The target was UPF0127 protein H5T37_02485 from Methanobacteriales, or possibly one domain of it: MTILKVLNKTRNECLGNVKIADTFISRFKGLMFKKDIKEGLLLKMPEGRGRGGSSIHMFFMRISLDVIFLDAEKRVVDLATLKPWQVYIPNKPAKYIIELPQGSIADSGTRIGDIIEFYK

The starting design was a four-helix minibinder of 85 residues: LEKKFKKLMTEFVKILKPDISPKMEERWVKHLLAFIFGDIEETKEALKELAKFTKERKEAYEKLSEKRIEKLAEEMNEIEEEDKQ

The site was largely hydrophobic. On the target, a helical stretch presented Phe24, Ile25, Phe28 and Lys29, while loops supplied Phe33, Phe59, Phe60, Trp85, Val87 and Ile89. All structures and outcomes described here were computed, and none was measured.

The first variant was Phe5Tyr/Phe12Leu/Leu47Phe/Leu72Met. In order, the original residues touched the target's Ile25 and Phe28, Phe33 and Phe60, Val87 and Ile89, and Phe33. It ranked worse and had no reliable pose, so no single change could be blamed.

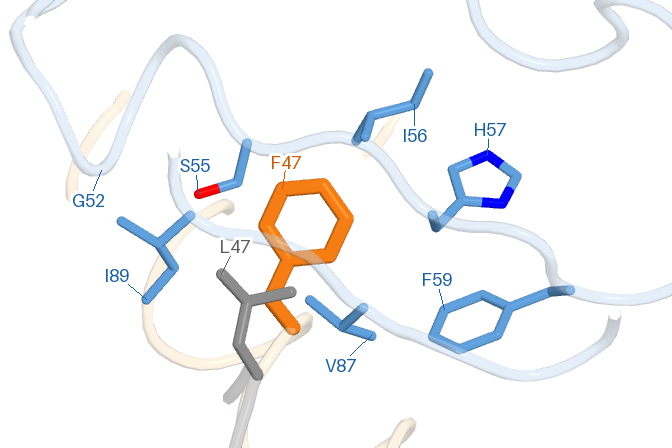
Leu47Phe near the target's Phe59, Val87 and Ile89, with the old side chain gray, the new one orange and target residues blue. Dashes in these pictures mark polar contacts in a single prediction; some don't hold up in repeat predictions, and the text doesn't count them.

Arg57Met replaced an arginine in helix 3 that had no consistent contact with the target. It ranked better and became the parent sequence. The methionine lay against the target's Trp85, and the binder's Leu16 now reached Phe60. A flexible, uncharged side chain probably suited the indole ring.

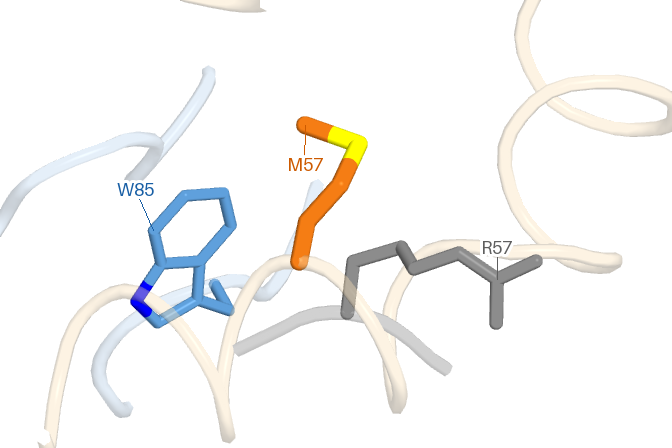
Arg57Met beside the target's Trp85.

Next door, Lys58Arg changed a residue resting on the target's Trp85. The ranking was essentially unchanged, and the parent sequence stayed. Arginine kept the contact, suggesting that either long, positive side chain could serve.

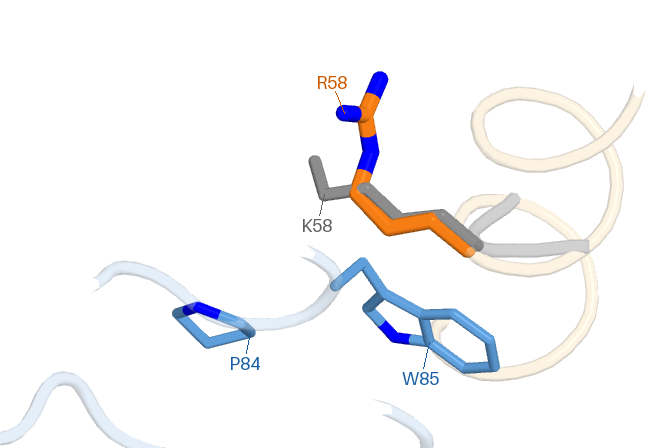
Lys58Arg with the target's Pro84 and Trp85.

Phe12Leu/Ile36Val/Tyr61Glu/Leu72Asp altered three residues touching the target's Phe33 and Phe60, plus Ile36, which met Phe24 and Phe28. Tyr61 also contacted the target's Arg62 and Trp85 and hydrogen-bonded to the Phe60 backbone. By the model, this variant was far less likely to bind. It found no dependable placement, plausibly because two carboxylates now faced an aromatic patch.

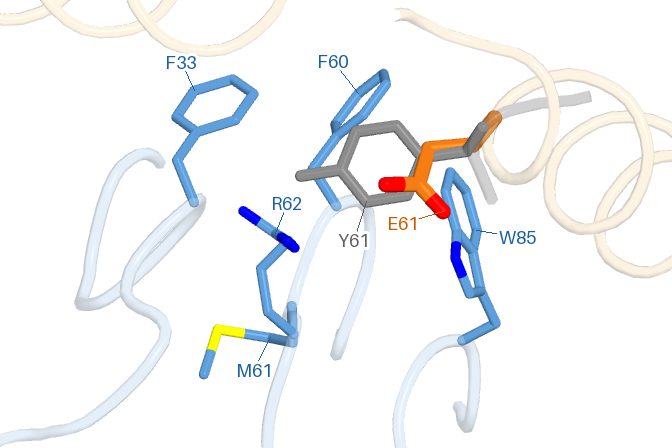
Tyr61Glu among the target's Phe33, Phe60, Arg62 and Trp85.

In Glu2Tyr/Leu8Gln/Lys58Arg/Glu80Asp, the first two positions had no regular target contact. Lys58 touched the target's Trp85, and Glu80 lay against Ile25 and Ser26 while forming a salt bridge with Lys29. The combination ranked far better, and all four changes entered the parent sequence. Tyr2 and Gln8 stayed off the interface, Arg58 kept its contact, and the shorter Asp80 preserved the salt bridge. The binder's Ile36 and Phe37 also picked up Ile25. Lys58Arg alone had been neutral, and the contacts did not clearly explain the gain.

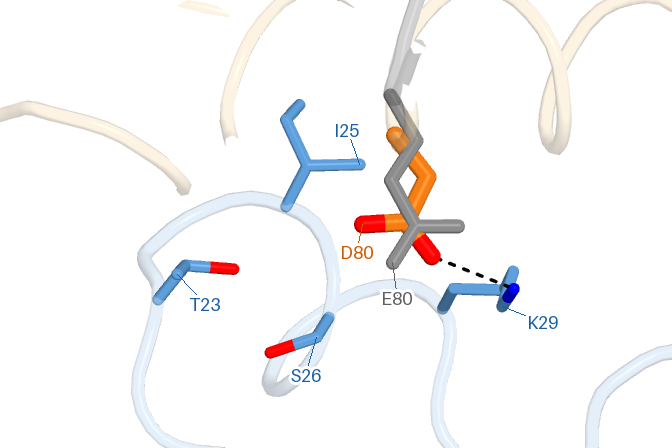
Glu80Asp beside the target's Ile25, Ser26 and Lys29.

Leu16Tyr/Ile36Glu/Ile69Asp/Asp80Leu replaced, respectively, the partners of the target's Phe60, its Phe24–Ile25–Phe28 cluster, Phe33 and Lys29. A large reduction in affinity was predicted, with no trustworthy pose. Putting charges on hydrophobic surfaces while removing the salt-bridging acid probably mismatched both kinds of chemistry.

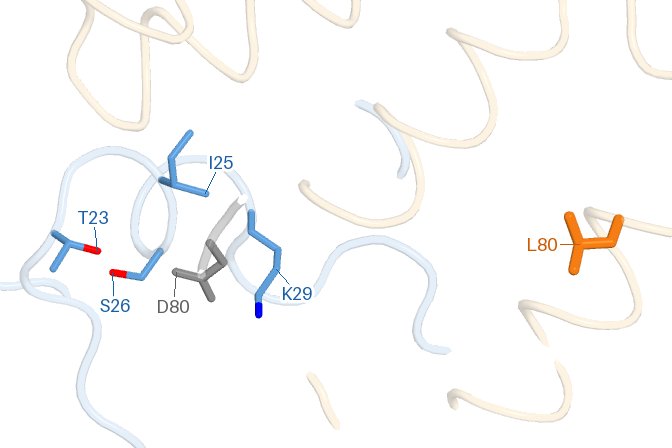
Asp80Leu superposed on the parent pose, near the target's Ile25 and Lys29.

Then came Met57Gln/Glu66Pro/Asp80Glu/Asp83Glu. Met57 touched the target's Trp85, while Glu66 and Asp80 paired with its Arg62 and Lys29. Asp83 hydrogen-bonded to the target's Thr23 and the backbone of Phe24 and Ile25. The variant ranked far worse and could not be placed with confidence. Proline may have disturbed helix 4, though the other changes confounded that reading.

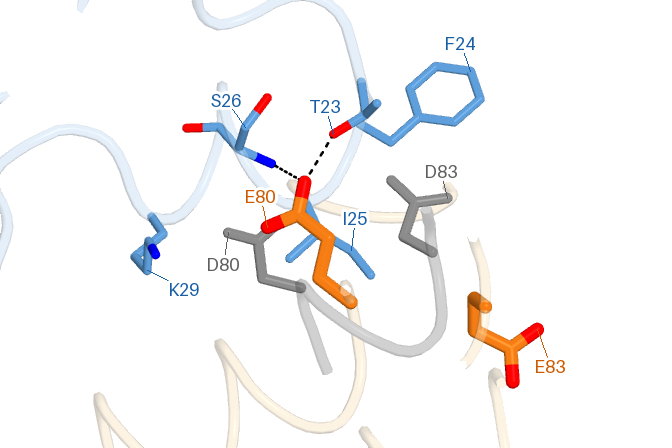
Asp80Glu and Asp83Glu near the target's Thr23, Phe24, Ile25 and Lys29.

Tyr61Ile changed only the tyrosine that sat among the target's Phe33, Phe60, Arg62 and Trp85. The model judged binding much less likely and gave no reliable pose. Hydrophobicity alone was apparently insufficient, since isoleucine has neither the broad ring nor a hydroxyl to reach the target's backbone.

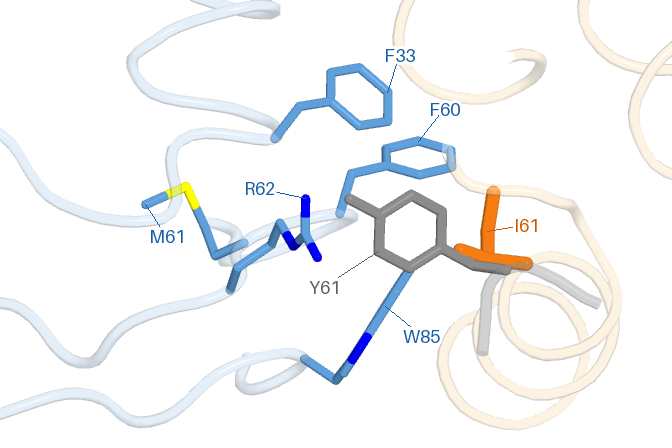
Tyr61Ile with the target's Phe33, Phe60, Arg62 and Trp85.

Met57Gln, now on its own, changed the residue lying against the target's Trp85. It ranked far worse, without a convincing pose, so this change could have sufficed to undo the earlier variant containing it. A polar amide presumably suited the ring less well than a thioether, although the size of the loss was puzzling, given that the starting design had docked with arginine here.

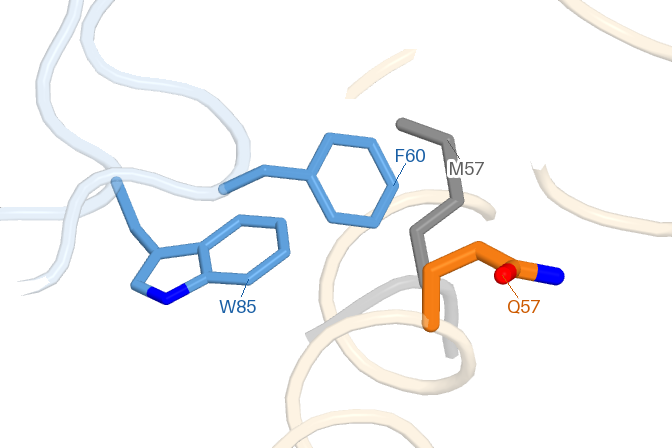
Met57Gln near the target's Phe60 and Trp85.

In Phe12Ser/Ile40Leu/Leu47Ile/Ala73His, the original residues contacted the target's Phe33 and Phe60, Arg49, Val87, and Phe33, respectively. These changes were expected to reduce affinity sharply. Ile47 touched the target's Val87 and Ile89, and His73 still met Phe33, but Ser12 and Leu40 had no lasting contacts. Losing the ring at position 12 was one plausible cause.

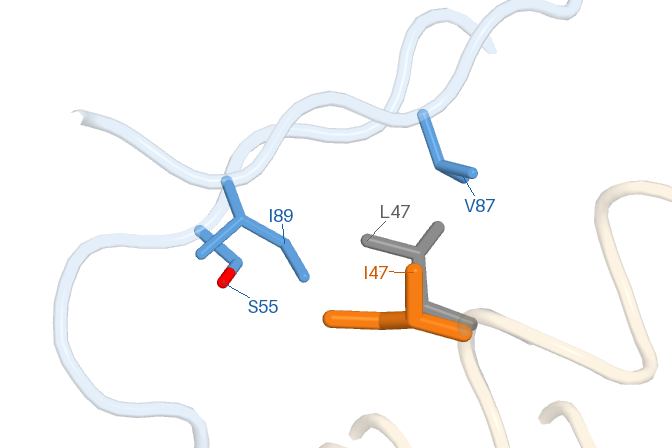
Leu47Ile near the target's Val87 and Ile89, with the old binder superposed on the new pose.

Ile36Ala/Met57Leu/Asp80Glu/Asp83Glu involved the isoleucine on the target's Phe24, Ile25 and Phe28, the methionine on Trp85, and the acids at Lys29 and Thr23. The result ranked far below the parent sequence. Leu57 still touched the target's Trp85 and both glutamates kept the polar interactions, whereas Ala36 reached only Phe28. The lost packing may have mattered, but it was not tested separately.

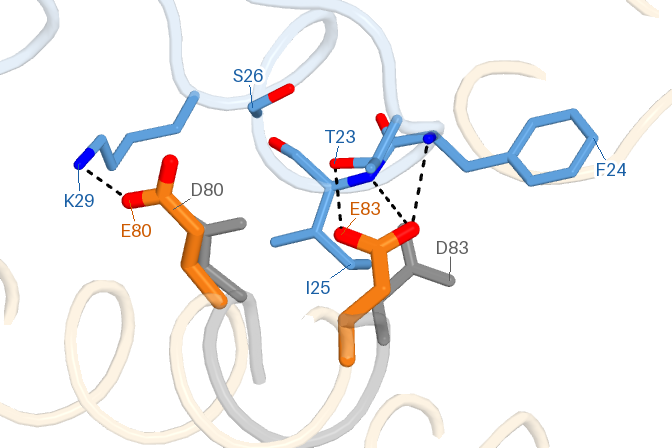
Asp83Glu and Asp80Glu beside the target's Thr23, Ile25 and Lys29.

Phe35Tyr/Phe37Ile/Met57Arg/Asp80Tyr changed two helix 2 rings, the first on the target's Phe28 and His57 and the second on Phe24 and Ile25, along with the partners of Trp85 and Lys29. Binding became far less likely by the model, and no clear pose emerged. Reversing the earlier methionine substitution and removing the salt bridge could both have contributed.

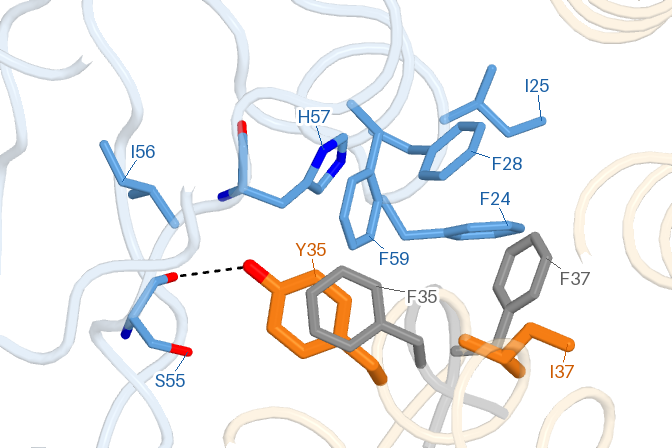
Phe35Tyr and Phe37Ile near the target's Phe24, Ile25, Phe28 and His57.

Leu16Glu was a single change in helix 1, where the leucine touched the target's Phe60. It ranked much worse, with no dependable pose. Burying a carboxylate against a phenyl ring is costly, which probably explained the large effect at so modest a contact.

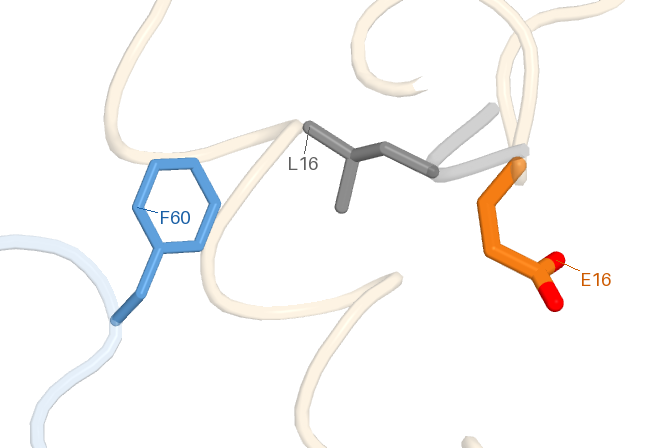
Leu16Glu superposed on the parent pose, beside the target's Phe60.

Ile36Val/Arg58Tyr/Tyr61Asp/Asp80Tyr altered contacts with the target's Phe24–Ile25–Phe28 cluster, Trp85, the patch around Phe60, and Lys29. Predicted affinity fell steeply, and the placement was uncertain. This agreed with the earlier sensitivity of Tyr61, though all four changes remained suspects.

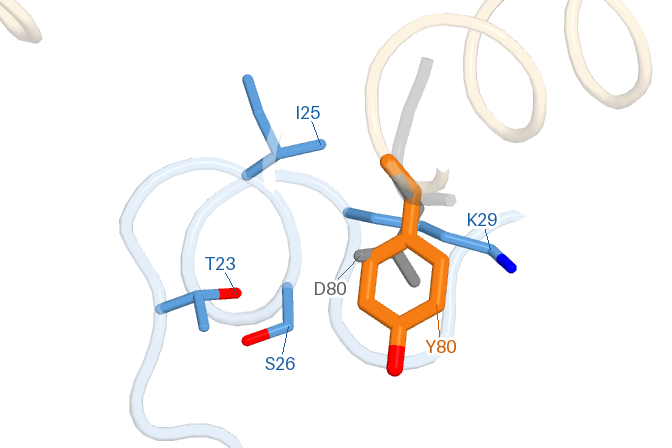
Asp80Tyr near the target's Ile25, Ser26 and Lys29.

Glu42Leu lay in the loop between helices 2 and 3, where the glutamate had no persistent target contact. It was expected to enhance affinity greatly and was carried into the parent sequence. Leu42 nestled against the target's Arg51, Gly52 and Ile89, while the binder's Phe5 gained Phe24 and Ile25, and a few other contacts lapsed. The leucine probably extended the hydrophobic interface over a surface that glutamate had left unused.

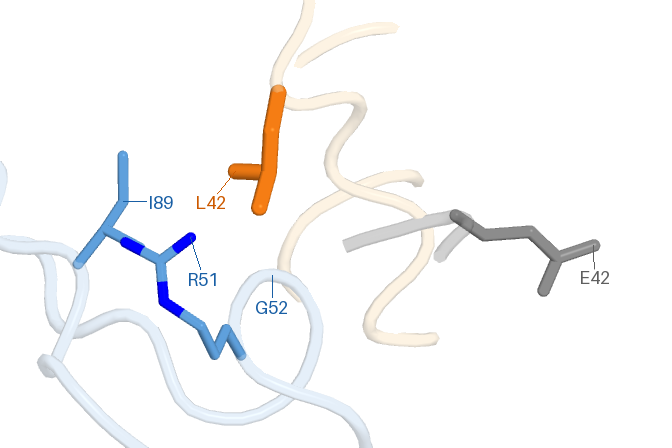
Glu42Leu with the target's Arg51, Gly52 and Ile89, the old binder superposed on the new pose.

Glu78Tyr changed a helix 4 residue that also lacked regular target contacts. It ranked about the same and was not kept. The tyrosine did not engage the target either, presumably because it was out of reach.

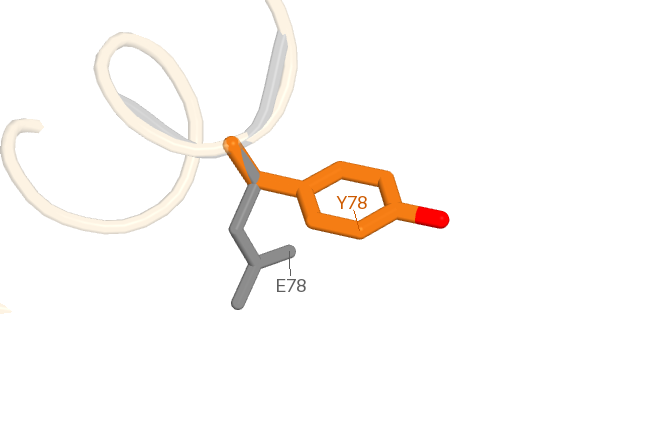
Glu78Tyr, with no target residue close enough to be drawn.

In Phe35Tyr/Ile36Lys/Phe37Met/Phe53Tyr, the three helix 2 residues together covered the target's Phe24, Phe28, His57, Phe59 and Val87, and Phe53 touched Phe59. The variant ranked far worse. Tyr35 retained only the target's His57 and Lys36 only Phe24, while Met37 and Tyr53 disengaged and Leu42 lost Arg51 and Gly52. Added polarity probably loosened this hydrophobic face.

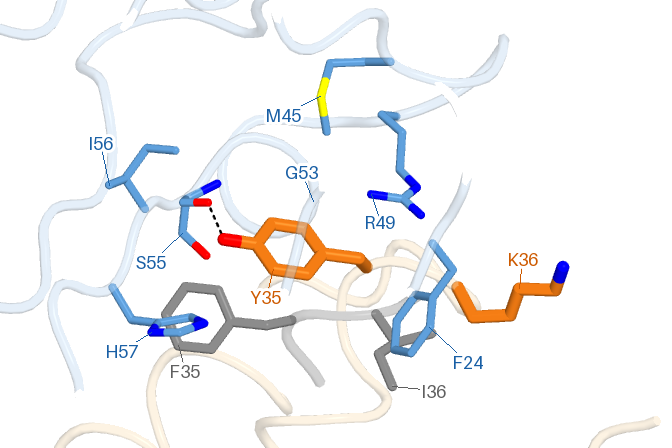
Phe35Tyr and Ile36Lys near the target's Phe24, Arg49 and His57, with the old binder superposed on the new pose.

The best design carried Glu2Tyr/Leu8Gln/Glu42Leu/Arg57Met/Lys58Arg/Glu80Asp, ranked far better than the start and had a confidently predicted interface: LYKKFKKQMTEFVKILKPDISPKMEERWVKHLLAFIFGDIELTKEALKELAKFTKEMREAYEKLSEKRIEKLAEEMNEIDEEDKQ

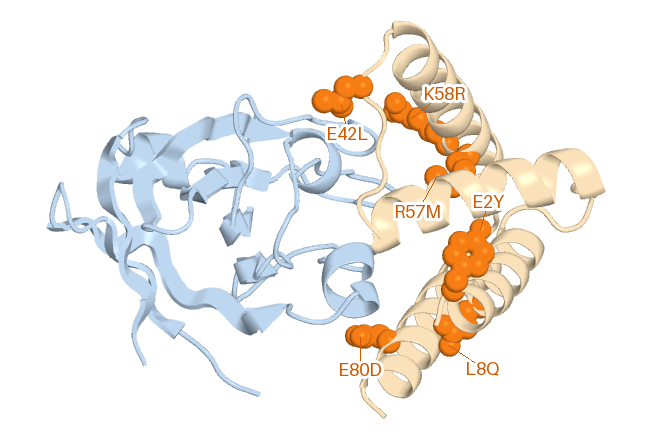
The final complex, with the target pale blue, the binder pale orange and side chains that differ from the start as orange spheres.

The predictions favored a broad hydrophobic face. Single changes gave the clearest evidence, supporting leucine at binder position 16 against the target's Phe60, leucine at 42 against Arg51, Gly52 and Ile89, methionine at 57 against Trp85, and tyrosine at 61 between Phe60 and Trp85. Lysine and arginine served equally at 58.

Less directly, the models favored keeping the binder's Phe12 and Ile69 on the target's Phe33, and its Phe35, Ile36 and Phe37 across Phe24, Phe28 and Phe59. At the rim, they favored acids at 80 and 83, the former paired with the target's Lys29 and the latter hydrogen-bonded around Thr23. They argued against charge at 16, glutamine at 57, loss of the tyrosine at 61 and, more tentatively, smaller or more polar residues on helix 2. Added bulk brought no predicted benefit where it could not reach the target.